# Side-chain replacements in a minibinder against a DUF5675 protein

The starting design is a helical minibinder of 72 residues with no well-defined position on its target, a DUF5675 domain-containing protein from Flavobacteriales. The target sequence may represent just one domain of that protein.

Target: MELQLLRTYMSKGTNGRLYHDGRELCKCIELGWHKNAKQRSCVPEGEYRLSKRYSSRHGWHFQLMDVPGRSLILVHPANCAERELLGCIAPVTGHTGEGRGYSSRLAMQKLKDLLFPIMDQGHIVKLLISS

Starting design: GIEEDREVMIRALNYLLDNATLEEIEREKRRVLRMIRRRLAAGEDIERYKSMENVVEIEVELIEDEARRKGR

Folding the sequences together gives this model.
């Protein structure tokens, strides 16, 4: 299964549209592109395998695997990239500004509802990031 | 101010990536949180410092999980 994240790079962050099978599932927000600098930049464009991950703060969520030069790049809730992200990707229900959105937890739940059954059956989920 | 303190946080978190022991992680976590909480107690830029506190909690938990997985 493959998801497509289509980015628009902006001054205060990066806004994205997340697709499956040509249909938009939700929006995303990320930091701006700063040459893949750790803790300061969104991750490079490319294709990444997603895995399930658990933490006490986020519960079940997703991790991007094998990101060049980066560690611990997650998909987790946030509504403001500049305040809440250090390189991770946040699904949002809609955009309210550059690198900003609303109802991230609702969007995150939609992704979990779609992807967890597929992953639990042992199927690979990939995320293609492009602009 | 907040921009300088965010820089301190980022450098500390970058230092902890990859090879820090659980003891080093806990020590740096306490140092960075103390800086943030001092600003909060002084009433400075409360919303942004609360967000920064939450970022530190998240990132340190991730770093701790990685360190445990690697047997550090």
């Amino acid at each position: 299964m493959e998801l497509q994240l289509l980015r628009t790079y902006m001054s205060k962050g990066t806004n994205g549209r997340l697709y499956h099978d040509g249909r938009e599932l939700c929006k995303c927000i990320e930091l701006g592109w700063h040459k893949n600098a750790k803790q300061r930049s969104c991750v490079p464009e490319g294709e990444y395998r997603l895995s399930k991950r658990y933490s006490s703060r986020h519960g079940w969520h997703f991790q991007l695997m094998d990101v060049p030069g980066r560690s611990l790049i997650l998909v987790h809730p946030a509504n403001c990239a500049e305040r809440e992200l250090l390189g991770c990707i946040a699904p949002v229900t809609g955009h309210t500004g550059e690198g900003r959105g609303y109802s991230s937890r609702l969007a995150m739940q939609k992704l979990k509802d779609l992807l967890f059954p597929i992953m639990d059956q042992g199927h690979i989920v990939k995320l293609l990031i492009s602009s | 101010g907040i921009e300088e303190d965010r820089e301190v946080m980022i450098r500390a978190l970058n230092y902890l990536l990859d090879n820090a022991t659980l003891e080093e992680i806990e020590r740096e976590k306490r140092r960075v949180l103390r800086m943030i909480r001092r600003r909060l107690a002084a009433g400075e830029d409360i919303e942004r410092y609360k967000s920064m506190e939450n970022v530190v909690e998240i990132e340190v938990e991730l770093i701790e999980d990685e360190a445990r997985r690697k047997g550090r």

All structures and binding outcomes here are computed estimates, and none has been measured. Each variant is compared with the reference, meaning the best design so far, which at first is the starting design.

## 1. D65→W

What happens when D65→W puts a large aromatic side chain on the binder's third helix?

Prediction: The variant ranks worse and is set aside. Tryptophan offers much more surface to bury than aspartate, but it needs a matching surface to lie against. The binder has no reliable placement with either residue, so contacts cannot explain the loss.

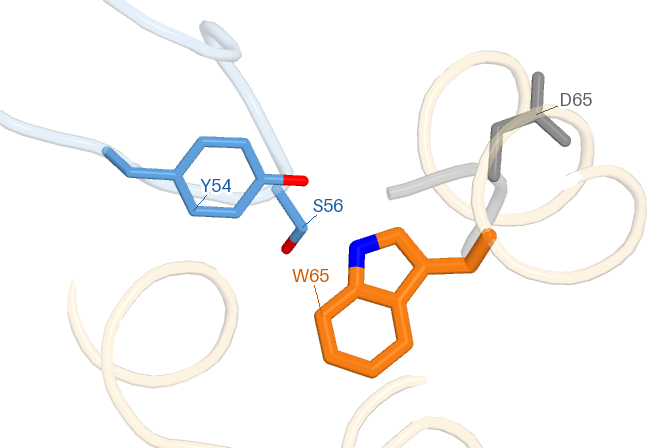
D65→W near target Y54 and S56, with the old binder overlaid on the new pose, the old side chain in gray, the new in orange and target residues in blue. Here and below, any dashes link polar atoms that lie close in one sampled model; the description keeps to bonds found in a majority of the models.

## 2. E47→S

Does a smaller, neutral residue in the third helix, through E47→S, suit the binder?

Prediction: The replacement is predicted to be harmful, and E47 stays. Serine gives up both the reach and the charge of glutamate, though neither design docks clearly enough to show whether a target partner is lost.

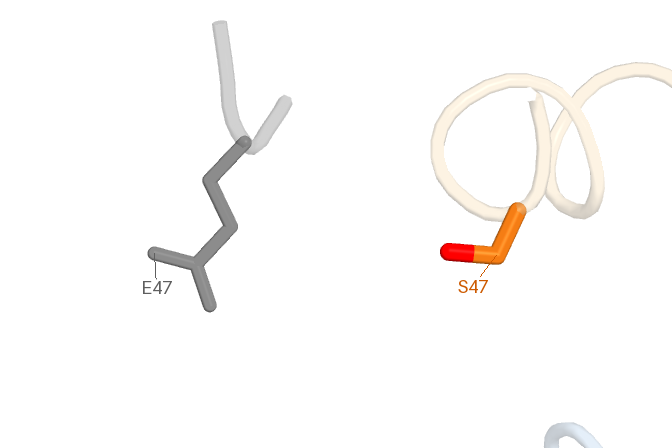
E47→S, with the old binder overlaid on the new pose and no target residue near enough to draw.

## 3. E7→K

How does the charge reversal E7→K in the binder's first helix fare?

Prediction: Computed affinity falls, so the reference keeps E7. A preference for negative charge here is one possible reading, but both poses are too uncertain to confirm it.

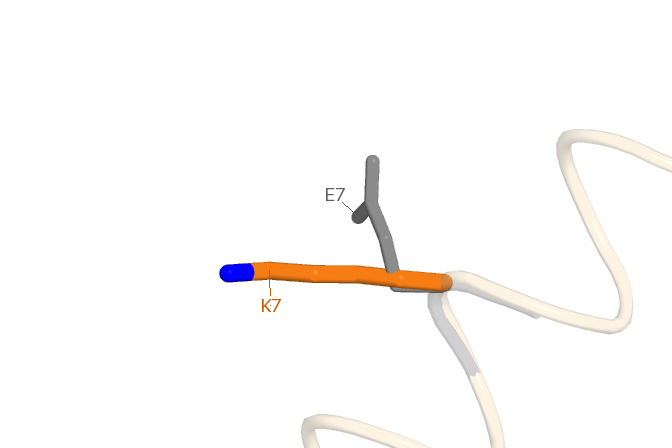
E7→K, with the old binder superimposed on the new pose and no target residue within drawing range.

## 4. E57→Y

What follows when E57→Y exchanges an acid for an aromatic ring in the third helix?

Prediction: Modelled binding is weaker, and the variant is dropped. Tyrosine can still form hydrogen bonds, but it cannot form a salt bridge as glutamate can. With no settled interface before or after, the cause remains open.

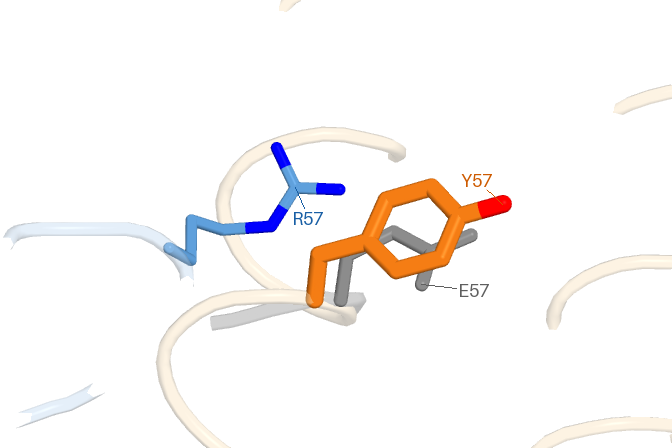
The binder's E57→Y beside target R57.

## 5. E61→G

What is the effect of removing a side chain altogether with E61→G?

Prediction: This is expected to destabilize the complex, and E61 remains. Glycine makes the backbone more flexible and may loosen the binder's third helix. That inference rests on general chemistry, since neither design has a dependable pose.

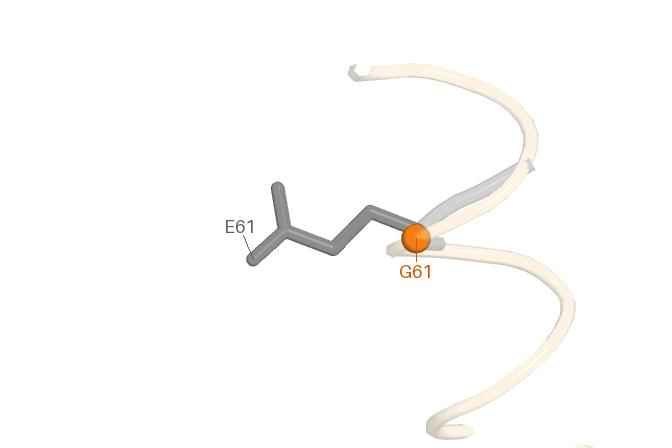
E61→G, with the old binder laid over the new pose and no target residue close enough to show.

## 6. I10→H

How does the first helix take to a more polar residue in I10→H?

Prediction: The variant ranks worse, leaving the reference unchanged. A branched hydrocarbon gives way to a polar ring, which generally costs more to bury. The binder's position is still unresolved, so no particular contact accounts for the result.

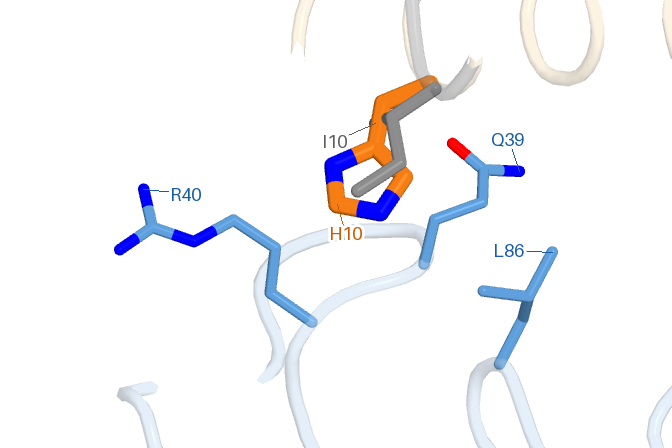
I10→H with target Q39, R40 and L86.

## 7. I58→F

Does it matter if I58→F swaps one hydrophobic shape for another in the third helix?

Prediction: Modelled affinity rises, and this variant becomes the reference. The previously unsettled binder now takes a defined position, with its F58 nestled against target R57, H58, L74 and H76.

A flat aromatic ring can lie against histidine rings, a leucine and the long side chain of an arginine. Phenylalanine probably fills this patch better than the shorter, branched isoleucine and so gives the binder an anchor.

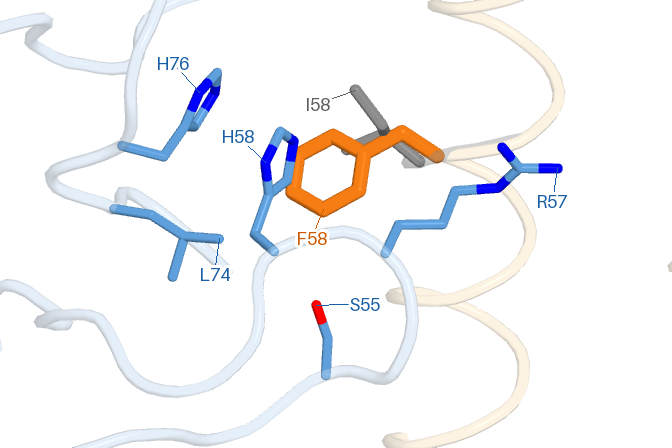
I58→F among target S55, R57, H58, L74 and H76.

## 8. L17→E

What does L17→E do by placing a charge at a hydrophobic position in the first helix?

Prediction: The replacement is predicted to be helpful, and E17 joins F58 in the reference. The binder's L17 rests against target Q39, whereas E17 forms hydrogen bonds with target Q39 and S71. An amide and a hydroxyl can both donate hydrogen bonds, so this polar patch seems better served by a carboxylate than by a hydrocarbon.

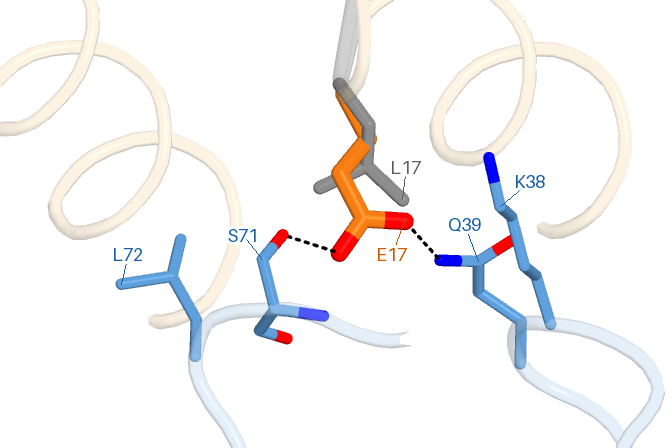
L17→E with target K38, Q39, S71 and L72.

## 9. M9→R

Is a positive charge welcome in the first helix, as introduced by M9→R?

Prediction: Computed binding is far weaker, and M9 is retained. The binder's methionine only grazes target L86, yet with arginine the whole pose becomes uncertain. A charge beside that leucine may be unfavorable, or arginine may disturb the binder's own packing. So light a contact does not by itself explain so large a loss.

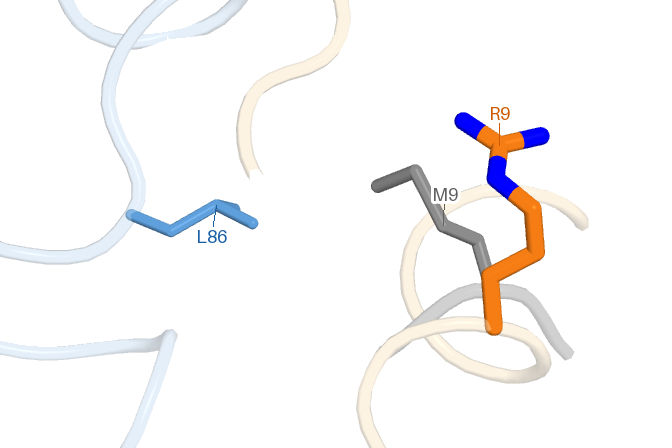
M9→R near target L86, with the variant overlaid on the earlier design's pose.

## 10. E66→Y

What comes of E66→Y, which adds a ring toward the end of the third helix?

Prediction: The variant ranks far worse and is discarded. The binder's E66 makes only glancing contact with target L72, and with Y66 the binder loses its defined placement. Tyrosine might seem a natural neighbor for leucine, but its bulk may not fit, or the negative charge may matter more than the contact suggests.

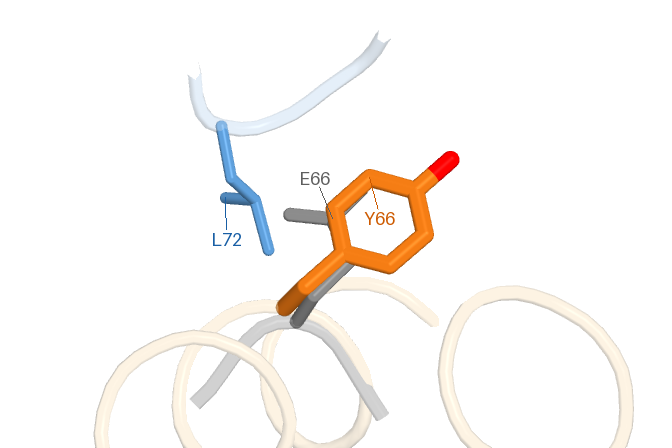
E66→Y beside target L72.

## 11. E61→L

Can a helix-friendly hydrophobic residue serve in the third helix, as in E61→L?

Prediction: Modelled affinity falls sharply, so E61 stays. In the reference this glutamate forms a hydrogen bond with target S56. Leucine's side chain cannot do so, and the variant has no reliable pose, which suggests that the polar link helps position the binder.

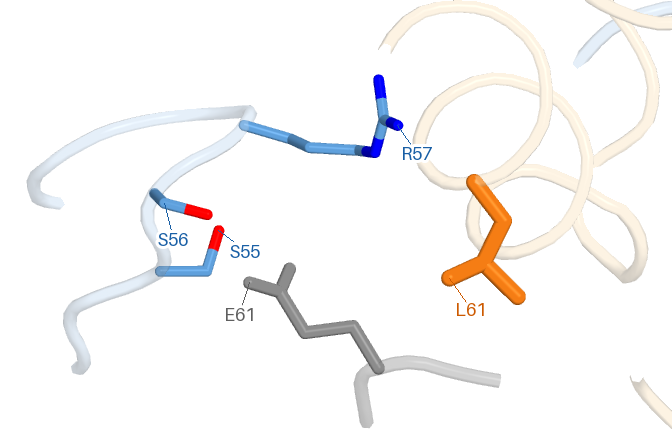
E61→L near target S55, S56 and R57, with the variant superimposed on the earlier design's pose.

## 12. E61→T

What if the same position stays polar, with E61→T?

Prediction: The replacement is predicted to be very harmful and is not kept. The hydrogen bond to target S56 disappears, and T61 finds no lasting partner. Elsewhere, the binder's E66 gains a salt bridge to target R53 and packing against L72, but these do not compensate.

Threonine is probably too short to bridge the gap, and it is less suited to a helix. Glycine, leucine and threonine all lose to glutamate here, consistent with a need for both reach and a hydrogen-bond acceptor.

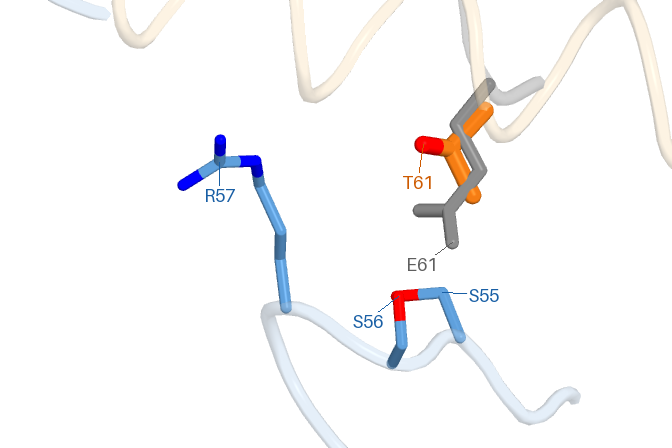
E61→T with target S55, S56 and R57.

## 13. E7→W

How does a broad ring compare with an acid in the first helix, in E7→W?

Prediction: The change is expected to destabilize the complex greatly, and the reference keeps E7. That glutamate forms a salt bridge with target R40, while tryptophan merely lies against the same arginine. Charge pairing appears to be worth more here than added surface, which also fits the earlier result with lysine.

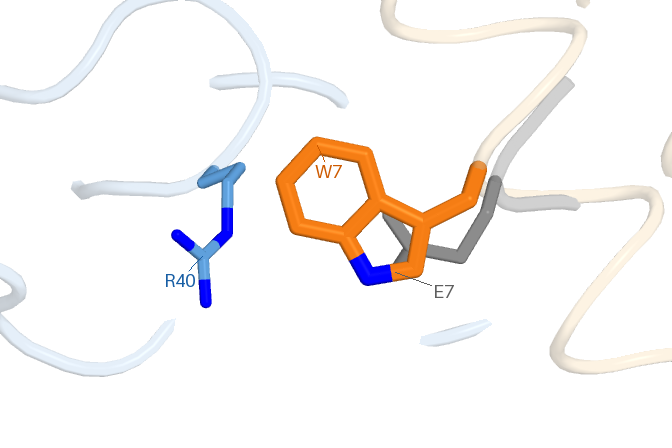
E7→W next to target R40.

## 14. E59→R

What does the charge reversal E59→R do in the third helix?

Prediction: Computed binding is much stronger, and R59 enters the reference. The binder's E59 simply leans on target L86. R59 keeps that contact, adds packing against target L72 and forms hydrogen bonds to the backbone of S71 and L72.

Arginine can donate hydrogen bonds to backbone carbonyls, which a carboxylate cannot, while its hydrocarbon stem suits the leucines. The binder's E66 also gains a salt bridge with target R53 and packing against L72. Those same gains accompany the poorly ranked E61→T, so they do not guarantee an improvement, and arginine's own contacts probably contribute.

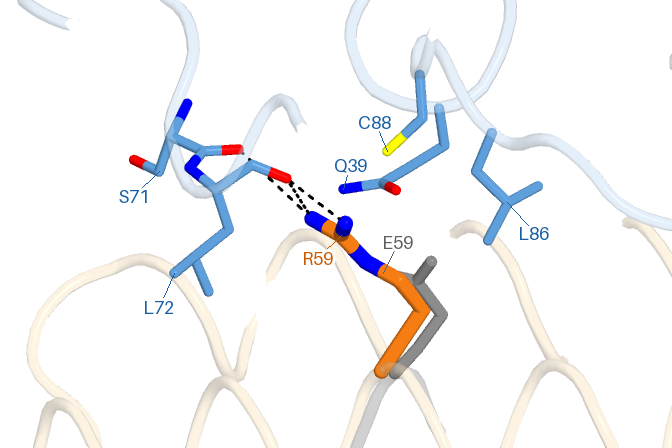
E59→R among target Q39, S71, L72, L86 and C88.

## 15. R59→I

With target leucines nearby, how does the hydrophobic replacement R59→I perform?

Prediction: It ranks far worse, and R59 is kept. Isoleucine's side chain cannot make arginine's hydrogen bonds to the backbone of target S71 and L72, and the binder no longer settles into a clear position. Its branching close to the backbone might also be awkward in the helix.

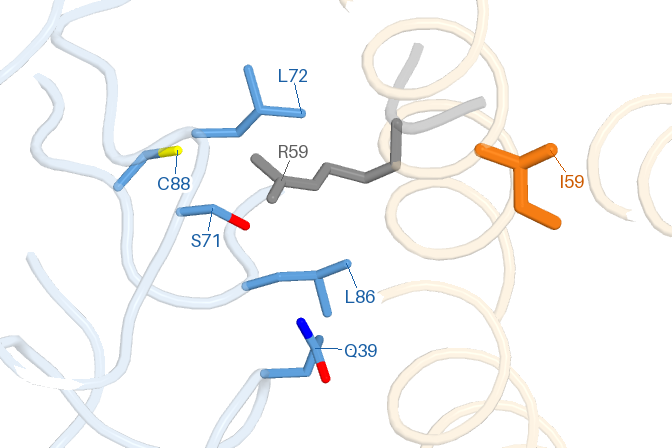
R59→I with target Q39, S71, L72, L86 and C88.

## 16. R59→L

What about R59→L, whose side chain branches farther from the backbone?

Prediction: Modelled affinity falls steeply, and the reference stands. The pose again becomes uncertain. Leucine is comfortable in helices, so helix preference alone is an unlikely explanation. Glutamate, isoleucine and leucine all lack arginine's length and its donors for the backbone of target S71 and L72, the likelier common cause.

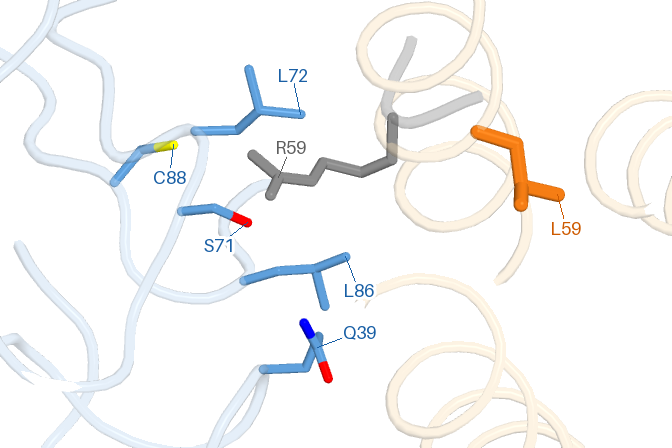
R59→L surrounded by target Q39, S71, L72, L86 and C88.

## What this target wants from a binder

The best design overall carries I58→F, L17→E and E59→R. It ranks far better than the start, and its interface is predicted with confidence.

Final design: GIEEDREVMIRALNYLEDNATLEEIEREKRRVLRMIRRRLAAGEDIERYKSMENVVEFRVELIEDEARRKGR

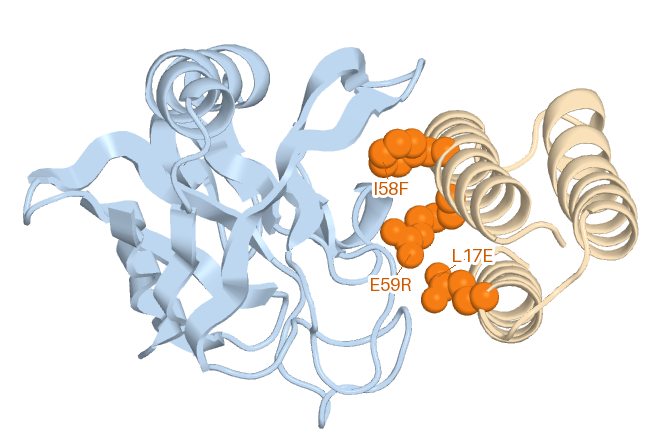
The whole final complex, with the target in pale blue, the binder in pale orange and the replaced side chains E17, F58 and R59 as orange spheres.

The predictions favor an interface centered on the binder's third helix. It calls for an aromatic ring at position 58 against target R57, H58, L74 and H76, and an arginine at 59 that reaches the backbone of target S71 and L72. A glutamate at 61 supplies hydrogen bonds to target S56, including its backbone. Binder V55 adds packing against target E84 and L86, and binder L62 against L72 and L74, though neither position is varied.

Around this center, the predictions favor acids facing the target's arginines. Binder E7 pairs with target R40, E47 with R83, E57 with R57 and E66 with R53. Every replacement tried at these positions ranks worse, although several are made before the binder has a defined pose. Binder R69 lies near the like charge of target R53, a possible liability that remains untested.

On the first helix, the favored pattern includes polar side chains at 14 and 17, both hydrogen-bonded to target Q39, with direct support from a variant only at 17. Binder N14 also rests against target K38, and the hydrophobic I10 against Q39 and R40.

The predictions argue against trading salt bridges or hydrogen bonds for hydrophobic bulk, shortening the binder's side chains at 59 or 61, and placing arginine at 9, however slight that position's contact with the target appears.